# Mutating a nanobody against an AbiEii/AbiGii toxin family protein

The target, a bacterial nucleotidyl transferase of the AbiEii/AbiGii toxin family: MIQLDEILQDIEATSDLLERGVKLAGAVSKVFADAGHELVVVGGSAVEIYTEGAYMSGDIDFCRRNLAPIPLRQAQDIMSLLGATGGPRSWKVAGLYIDLLGLLENESLAPCRTIDTPYGPVTVMPPELVLVERALSAFYPQVSQDARDVAQKMLVACISGCTPVDWEEIDRLASLPEFNIKDELALLKKETEDELKKNN

The starting nanobody binder, numbered sequentially along its chain: QVQLVETGGGLVQPGGSLRLSCTASGFSVSIFYMTWYRQAPGKQRELVAVIQPGDDSTNYTDSVRGRFTISRDNTKNMVYLQMNSLKPEDTAVYYCNVGDWISWGQGTQVTVSS

Modelled complex:
């Protein structure tokens, strides 16, 4: 079977940043799963995956799904096997940056998605929740054109069907008190639909 | 450097017992699930037994369930496979593995023959 050292060498030799990031996410997820810890890709990395690289993240962000926290010493031992430097939250591995965040607070009724990678499956935050979080960032605490551009890229993926989503679940999430972004998201969706029509 | 070394193989008559040992270095056996595999001549490797991190729960392939026992000693950084009621079809090279692909040992031969 494949050896971890060979996997890390392949990742470091991969010049395409999306491909390298996907391979690394697979390897990291697999090694933590081998230790009994299920990780989930969140944040900008989830956008990068769902947009197939139309948005490029600088980091790979993971949350854990298991309620029990990963002991700091164990996380350091695991990351050391991966050749990582830094910690305890932020690491450099194979020329990329990884954040190990806290527990995934999954409020979505839609399931996490799984993608296949050469080095194992990767669990990704529900795209419905990703979209709502990105829409929130576009408007609060203040309007951000950079965050708006990211949210629109995610919307393109959802509207086009590249990333199938449950729009009723998106509406539910957008209405929750911690997001409360339903009207703003509807406006952004309409703008995105209008832009897609102009470019057809 | 991650290394796994299997010992304890040998020739045994049917119905006999052997205890295989796997000595690990470069990591703690308590962190990952640890696995025994075997490969008979002309066959693909098959999973034999697994022990999980944390609660040390175990699972076995059907053909060895009730006869083989996997265990670990975190103090010595070792994993064991106690093999009882051995049968000729248990003849194989037995390999210790950490996780699924982190590292493999070189194996130890078990031969069950009358």
């Amino acid at each position: 079977m494949i050896q971890l050292d060979e996997i890390l060498q392949d990742i470091e030799a991969t010049s395409d940043l999306l491909e390298r990031g996907v391979k690394l996410a697979g390897a990291v997820s697999k090694v933590f799963a081998d230790a009994g810890h299920e990780l989930v890709v969140v944040g900008g990395s989830a956008v990068e995956i769902y947009t197939e690289g139309a948005y490029m993240s600088g980091d790979i962000d993971f949350c854990r799904r298991n309620l029990a926290p990963i002991p700091l010493r164990q996380a350091q031992d695991i990351m050391s096997l991966l050749g990582a430097t830094g910690g305890p939250r932020s690491w450099k591995v194979a020329g990329l940056y990884i954040d190990l965040l806290g527990l995934l607070e999954n409020e979505s009724l839609a399931p996490c998605r799984t993608i296949d990678t050469p080095y194992g499956p990767v669990t990704v935050m529900p795209p419905e929740l990703v979209l709502v979080e990105r829409a929130l960032s576009a408007f609060y605490p203040q309007v951000s054109q950079d965050a708006r551009d990211v949210a629109q890229k995610m919307l393109v993926a959802c509207i086009s069907g590249c990333t199938p989503v449950d729009w009723e679940e998106i509406d539910r999430l957008a209405s929750l008190p911690e997001f409360n972004i339903k009207d703003e998201l509807a406006l952004l969706k309409k703008e995105t639909e209008d832009e897609l029509k102009k470019n057809n | 450097q991650v290394q796994l070394v299997e010992t304890g193989g040998g020739l045994v008559q049917p119905g006999g017992s052997l205890r295989l040992s796997c000595t690990a270095s470069g990591f703690s056996v308590s962190i990952f699930y640890m696995t025994w595999y075997r490969q008979a001549p002309g066959k693909q490797r098959e999973l034999v037994a697994v022990i999980q991190p944390g609660d040390d729960s175990t699972n076995y392939t059907d053909s060895v369930r009730g006869r083989f026992t996997i265990s670990r000693d975190n103090t010595k950084n070792m994993v064991y496979l106690q093999m009882n009621s051995l049968k000729p079809e248990d003849t194989a090279v037995y390999y210790c593995n950490v996780g699924d692909w982190i590292s493999w040992g070189q194996g130890t031969q078990v031969t069950v023959s009358s």

All structures and mutation effects described here were computed, and none was measured.

## Candidate 1: Y33M and I102T

The complex with the Y33M/I102T variant was predicted to be less tight than with the running best, the starting nanobody. Binder Y33, in CDR1, had lain against target D34 and hydrogen-bonded to it, including backbone to backbone. I102, in CDR3, had only grazed target Q3, L4 and D34. The variant could not be placed reliably, and either mutation might have been responsible.

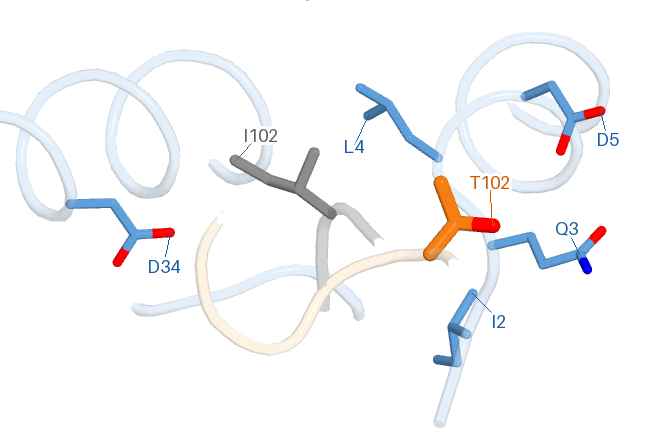
I102T near target Q3, L4 and D34, with the old side chain gray, the new one orange and target residues blue. Only one of the repeated predictions is pictured each time, with dashes for its possible hydrogen bonds; the text goes by what most predictions agree on, which may be fewer bonds.

## Candidate 2: F32N and P53T

With F32N and P53T, predicted affinity fell below the running best. The CDR1 ring of F32 had covered target V31, D34, A35, I78 and L81, a largely hydrophobic patch spanning two helices, while P53 in CDR2 had met A35. No dependable pose emerged, perhaps because small, polar asparagine suited that patch poorly.

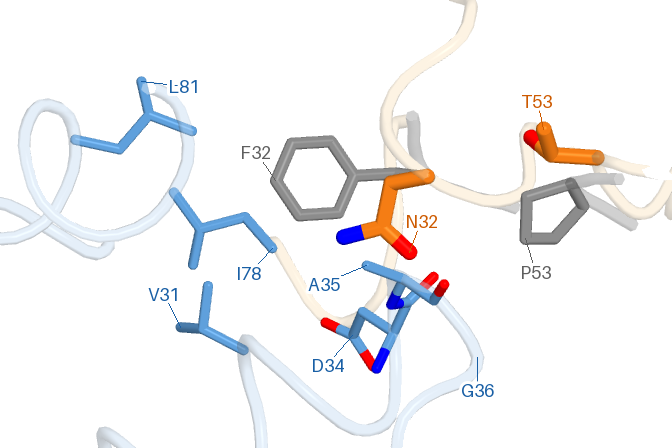
F32N and P53T laid onto the earlier pose, near target V31, A35, I78 and L81.

## Candidate 3: I31K and G99S

Introducing I31K and G99S impaired predicted binding. Binder I31, in CDR1, had rested against target Q74, D77 and I78, and G99, in CDR3, had skimmed target D34. Lysine might seem a natural partner for D77, but the variant's placement was too uncertain to support a salt bridge.

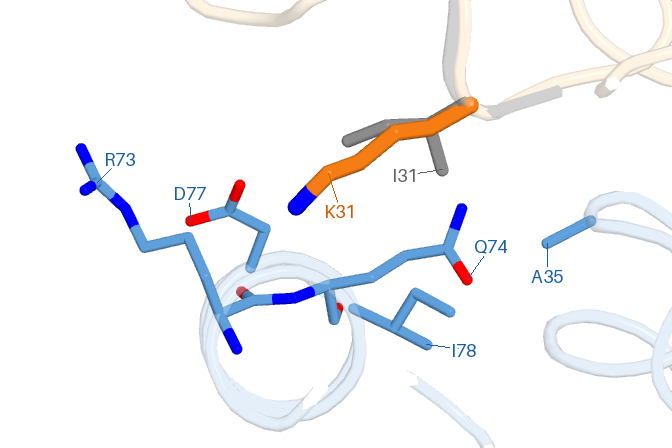
I31K laid onto the earlier pose, near target Q74, D77 and I78.

## Candidate 4: I31E and G99R

In predicted binding, the I31E/G99R variant was impaired, with no trustworthy pose. Glutamate could have been repelled by target D77, but both charges had now fared poorly at binder position 31. Losing isoleucine's nonpolar surface, or glycine's compactness at 99, would fit both candidates.

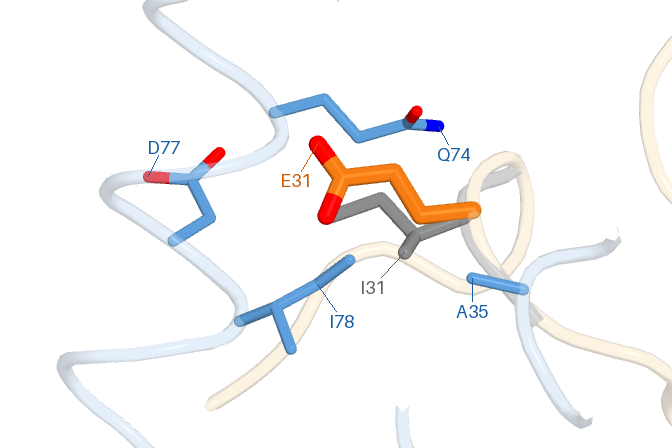
I31E laid onto the earlier pose, near target Q74, D77 and I78.

## Candidate 5: Y33F and D100S

The Y33F/D100S variant's predicted affinity increased, making it the running best. Binder F33 gave up tyrosine's side-chain hydrogen bond to target D34, but kept the backbone bond and packing and also reached G36. In CDR3, D100 had lightly touched target K30 and D34, whereas S100 brushed M1, I2 and K30. Removing a negative charge near D34 may have helped, even though binder I31 lost contact with target I78.

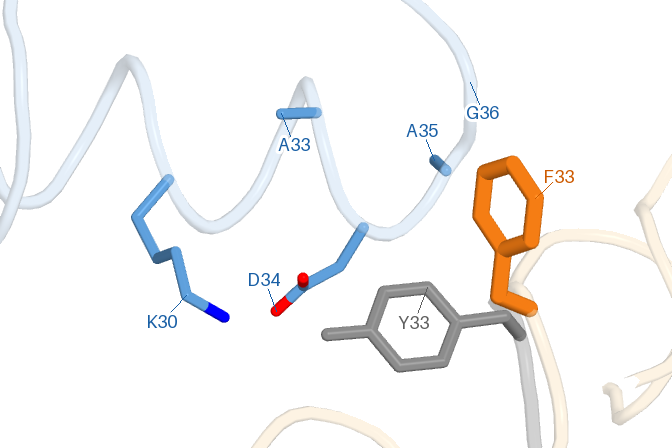
Y33F beside target D34, A35 and G36.

## Candidate 6: F33R and G99R

The F33R/G99R variant was predicted to bind less tightly than the running best, and it adopted a different pose. Binder R33 left target D34 for salt bridges with D16 and E52. R99 paired with target E19, lay against L18 and V22, and made a backbone hydrogen bond to E52. These acidic partners suited arginine, but apparently did not make up for the original site.

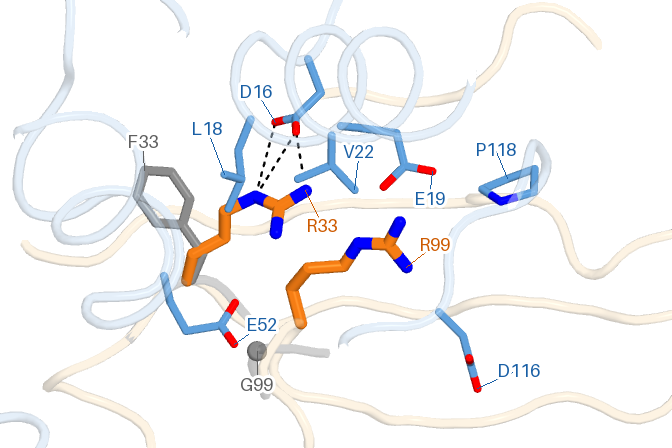
F33R and G99R near target D16, L18, E19 and E52, with the old binder laid onto the new pose.

## Candidate 7: G26T and I31E

With G26T and I31E, predicted affinity dropped far below the running best, and the pose became uncertain. Binder G26, in CDR1, had just reached target L81, and I31 had leaned on Q74. Glutamate again replaced a nonpolar residue near an acidic one, though threonine could also have strained a loop that relied on glycine.

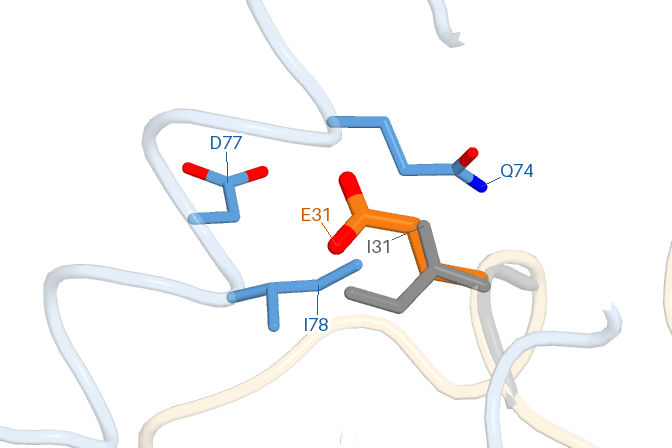
I31E laid onto the earlier pose, beside target Q74, D77 and I78.

## Candidate 8: F32I and W101Y

Introducing F32I and W101Y improved predicted binding, and both were carried forward. Binder I32 retained target D34 and A35 but lost V31 and L81. In CDR3, W101 had contacted target I7, A27 and K30 and bonded backbone to backbone with L4. The smaller Y101 instead nestled against L4, I7 and V31.

The pose shifted: binder I31 gained target D77 and I78, S100 gained a backbone hydrogen bond to D34, and F33 lost G36. The benefit may have come from this reseating.

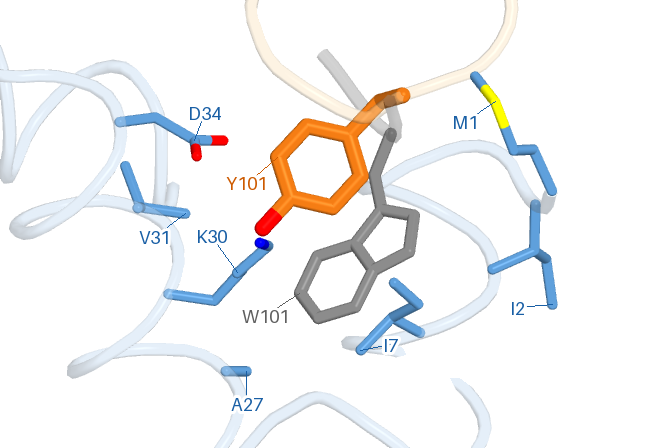
W101Y among target I7, A27, K30 and V31.

## Candidate 9: Y101T and I102M

In predicted binding, the Y101T/I102M variant was severely impaired. Binder T101 only grazed target L4, where tyrosine had covered L4, I7 and V31. M102 also loosened isoleucine's contact with target M1, I2 and Q3. Threonine was probably too short to fill the hydrophobic space.

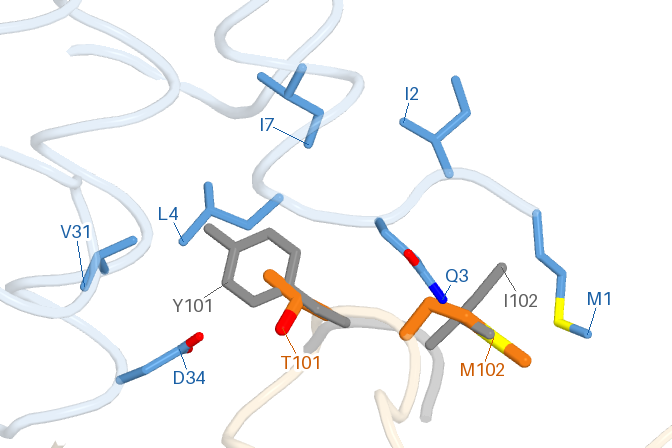
Y101T and I102M near target M1, I2, Q3, L4, I7 and V31.

## Candidate 10: I32F and P53G

The I32F/P53G variant's predicted affinity increased greatly, and it became the running best. Restored binder F32 added target V31, I78 and L81 to isoleucine's contacts, suggesting that the larger ring bridged the helices better. G53 lost proline's contact with target A35, so any contribution from it was probably indirect.

Elsewhere, binder framework residue R45 reached target M1, S100 settled against K30, and Y101 gained a backbone-to-backbone bond with L4. Y101 let go of target V31, as I102 did of M1 and I2.

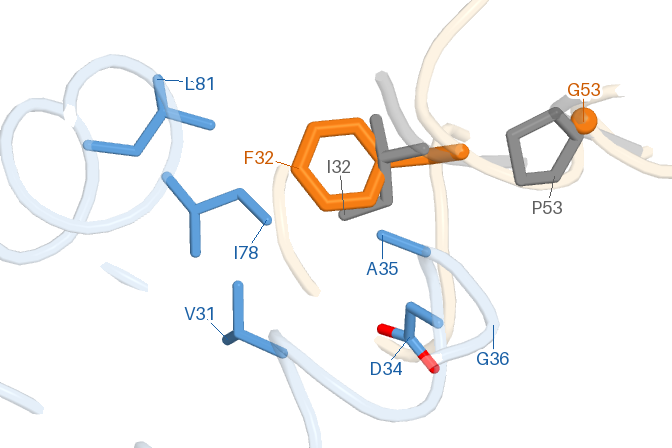
I32F and P53G near target V31, A35, I78 and L81.

## Candidate 11: F33Y and Y101W

The F33Y/Y101W variant was predicted to bind far less tightly than the running best. Binder position 33 kept the same contacts with target D34. W101 retained target L4, I7 and K30 and added A27 and V31, while binder V2 reached target L81. However, tyrosine's packing against target Y119 and its hydrogen bond to that residue's backbone disappeared. That specific fit may have outweighed the added surface.

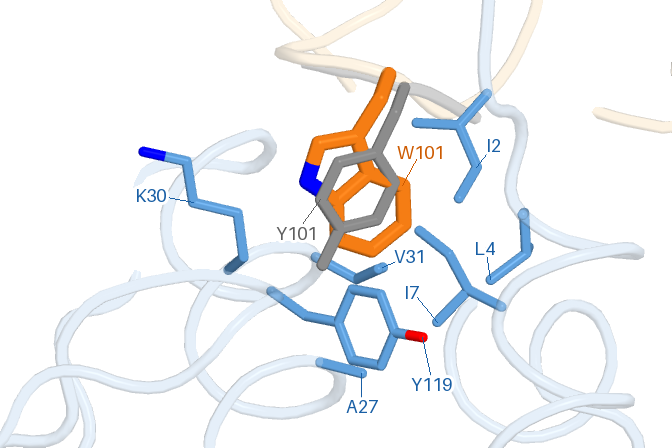
Y101W among target L4, I7, A27, K30, V31 and Y119.

## Candidate 12: G26A and F32G

With G26A and F32G, predicted affinity was greatly diminished, and no reliable pose remained. Binder G26 had made only glancing contact with target L81. The likelier cause was position 32, where glycine left no side chain to cover target V31, A35, I78 and L81.

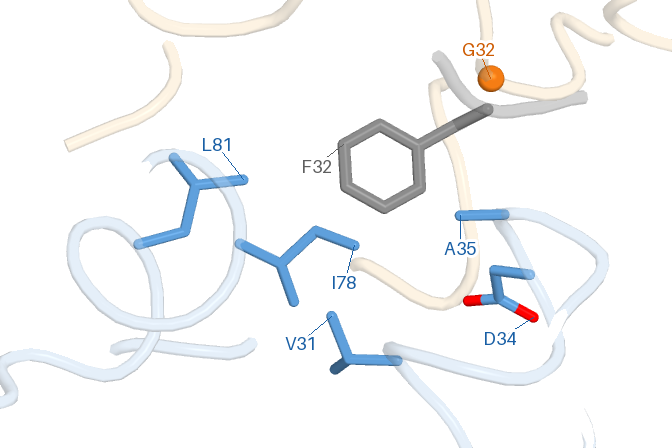
F32G laid onto the earlier pose, near target V31, A35, I78 and L81.

## Candidate 13: G99N and Y101F

Introducing G99N and Y101F sharply impaired predicted binding and left the pose unresolved. Phenylalanine kept the ring at binder position 101 but lacked the hydroxyl for bonding to target Y119. Asparagine also added bulk at binder position 99, close to target D34, so the hydroxyl's role was not isolated.

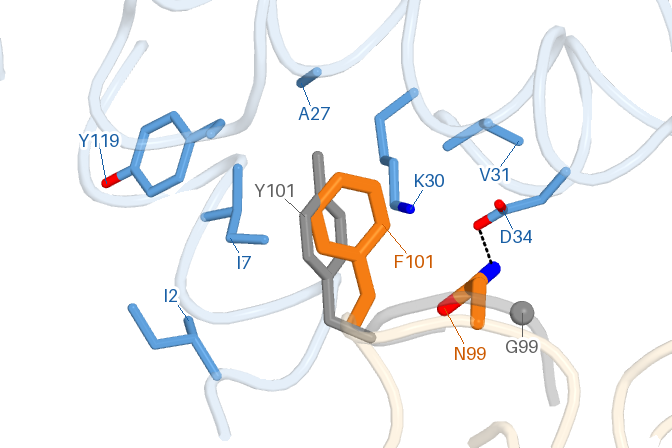
Y101F and G99N near target I7, K30, D34 and Y119.

## Candidate 14: Y101M and I102Y

In predicted binding, the Y101M/I102Y variant was much worse, with no credible placement. Methionine offered neither the ring nor the hydroxyl that binder Y101 had presented to target Y119. Tyrosine may also have been too bulky where binder I102 had fitted against target L4 and V31.

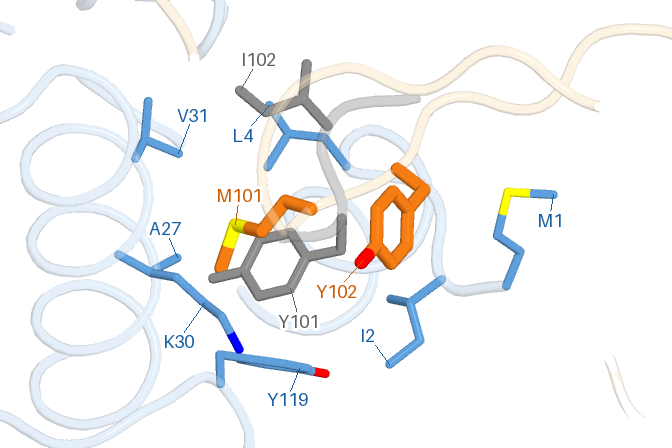
Y101M and I102Y near target L4, K30, V31 and Y119.

## Candidate 15: I102N and S103N

The I102N/S103N variant's predicted affinity decreased steeply, and its position on the target was uncertain. Binder S103, in CDR3, had merely skimmed target Q3. More probably, the cost came from replacing I102 with a polar amide beside the hydrophobic target residues L4 and V31.

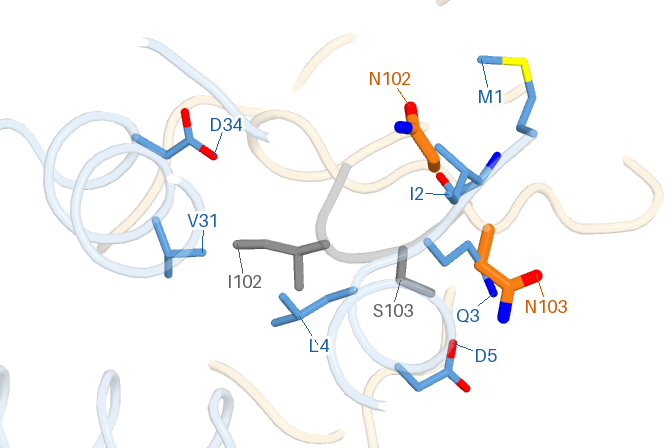
I102N and S103N laid onto the earlier pose, near target Q3, L4 and V31.

## Candidate 16: G99F and S100T

The complex with the G99F/S100T variant was predicted to be far weaker than with the running best, and lacked a dependable pose. Binder S100 had lain against target K30 and hydrogen-bonded to D34 through both backbone and side chain. Threonine kept a hydroxyl, but its extra methyl or the neighboring phenylalanine could have disturbed this arrangement.

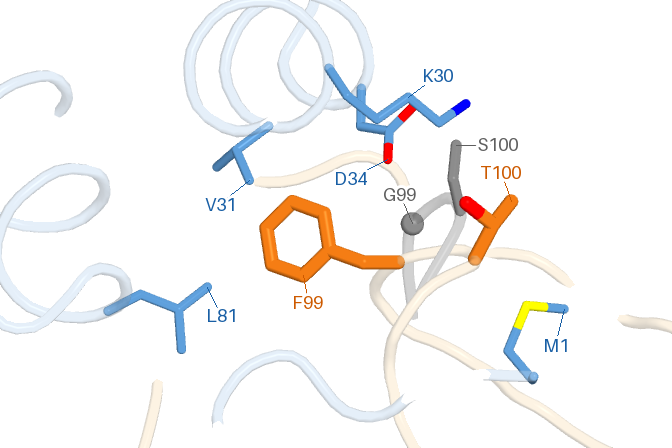
S100T and G99F near target K30, V31 and D34.

## Candidate 17: G26I and Y101V

With G26I and Y101V, predicted affinity fell far below the running best, and the variant could not be placed with confidence. Valine was probably too short to replace binder Y101 across target L4, I7, K30 and Y119. Isoleucine also added bulk at binder position 26, near target L81.

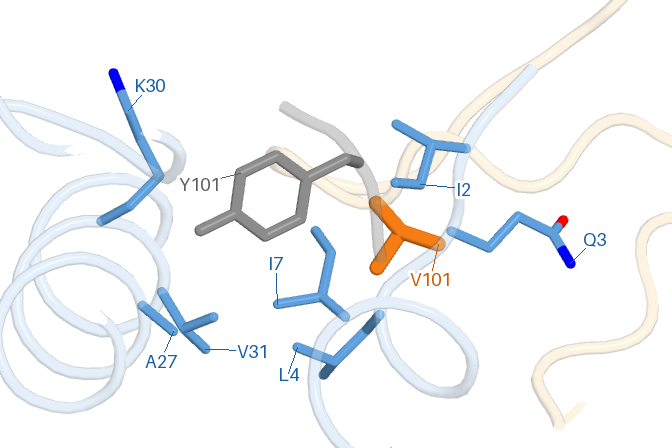
Y101V laid onto the earlier pose, near target L4, I7, A27 and K30.

## What the predictions favor

Candidate 10 was the overall best, with a confidently modelled interface and far better predicted binding than the start. It carried Y33F, P53G, D100S and W101Y.

Its sequence: QVQLVETGGGLVQPGGSLRLSCTASGFSVSIFFMTWYRQAPGKQRELVAVIQGGDDSTNYTDSVRGRFTISRDNTKNMVYLQMNSLKPEDTAVYYCNVGSYISWGQGTQVTVSS

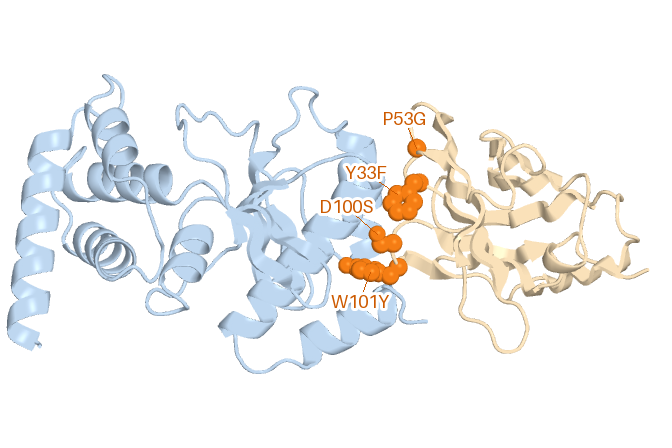
The final complex, with the target pale blue, the binder pale orange and side chains that differ from the start as orange spheres.

Mutations always came in pairs, so single-position preferences are inferences. The predictions favored nonpolar cover on the target's helices: binder F32 across target V31, A35, I78 and L81, flanked by binder I31 at target Q74 and I78 and binder F27 at target L81. Around target D34, they favored F33 with its backbone hydrogen bond and a small, neutral hydrogen-bonding residue, S100.

Near the target's N terminus, they favored binder Y101, with its ring against target L4, I7 and K30 and hydrogen bonds to the L4 and Y119 backbones. Hydrophobic I102 covered target L4 and V31, while the binder's framework R45 and W104 met target M1.

The predictions argued against charges at binder position 31, small or polar residues at 32, arginine at 33, and replacing Y101 or I102. Every candidate that replaced binder G26 or G99 also lost ground, so both glycines appear worth keeping despite their faint contacts.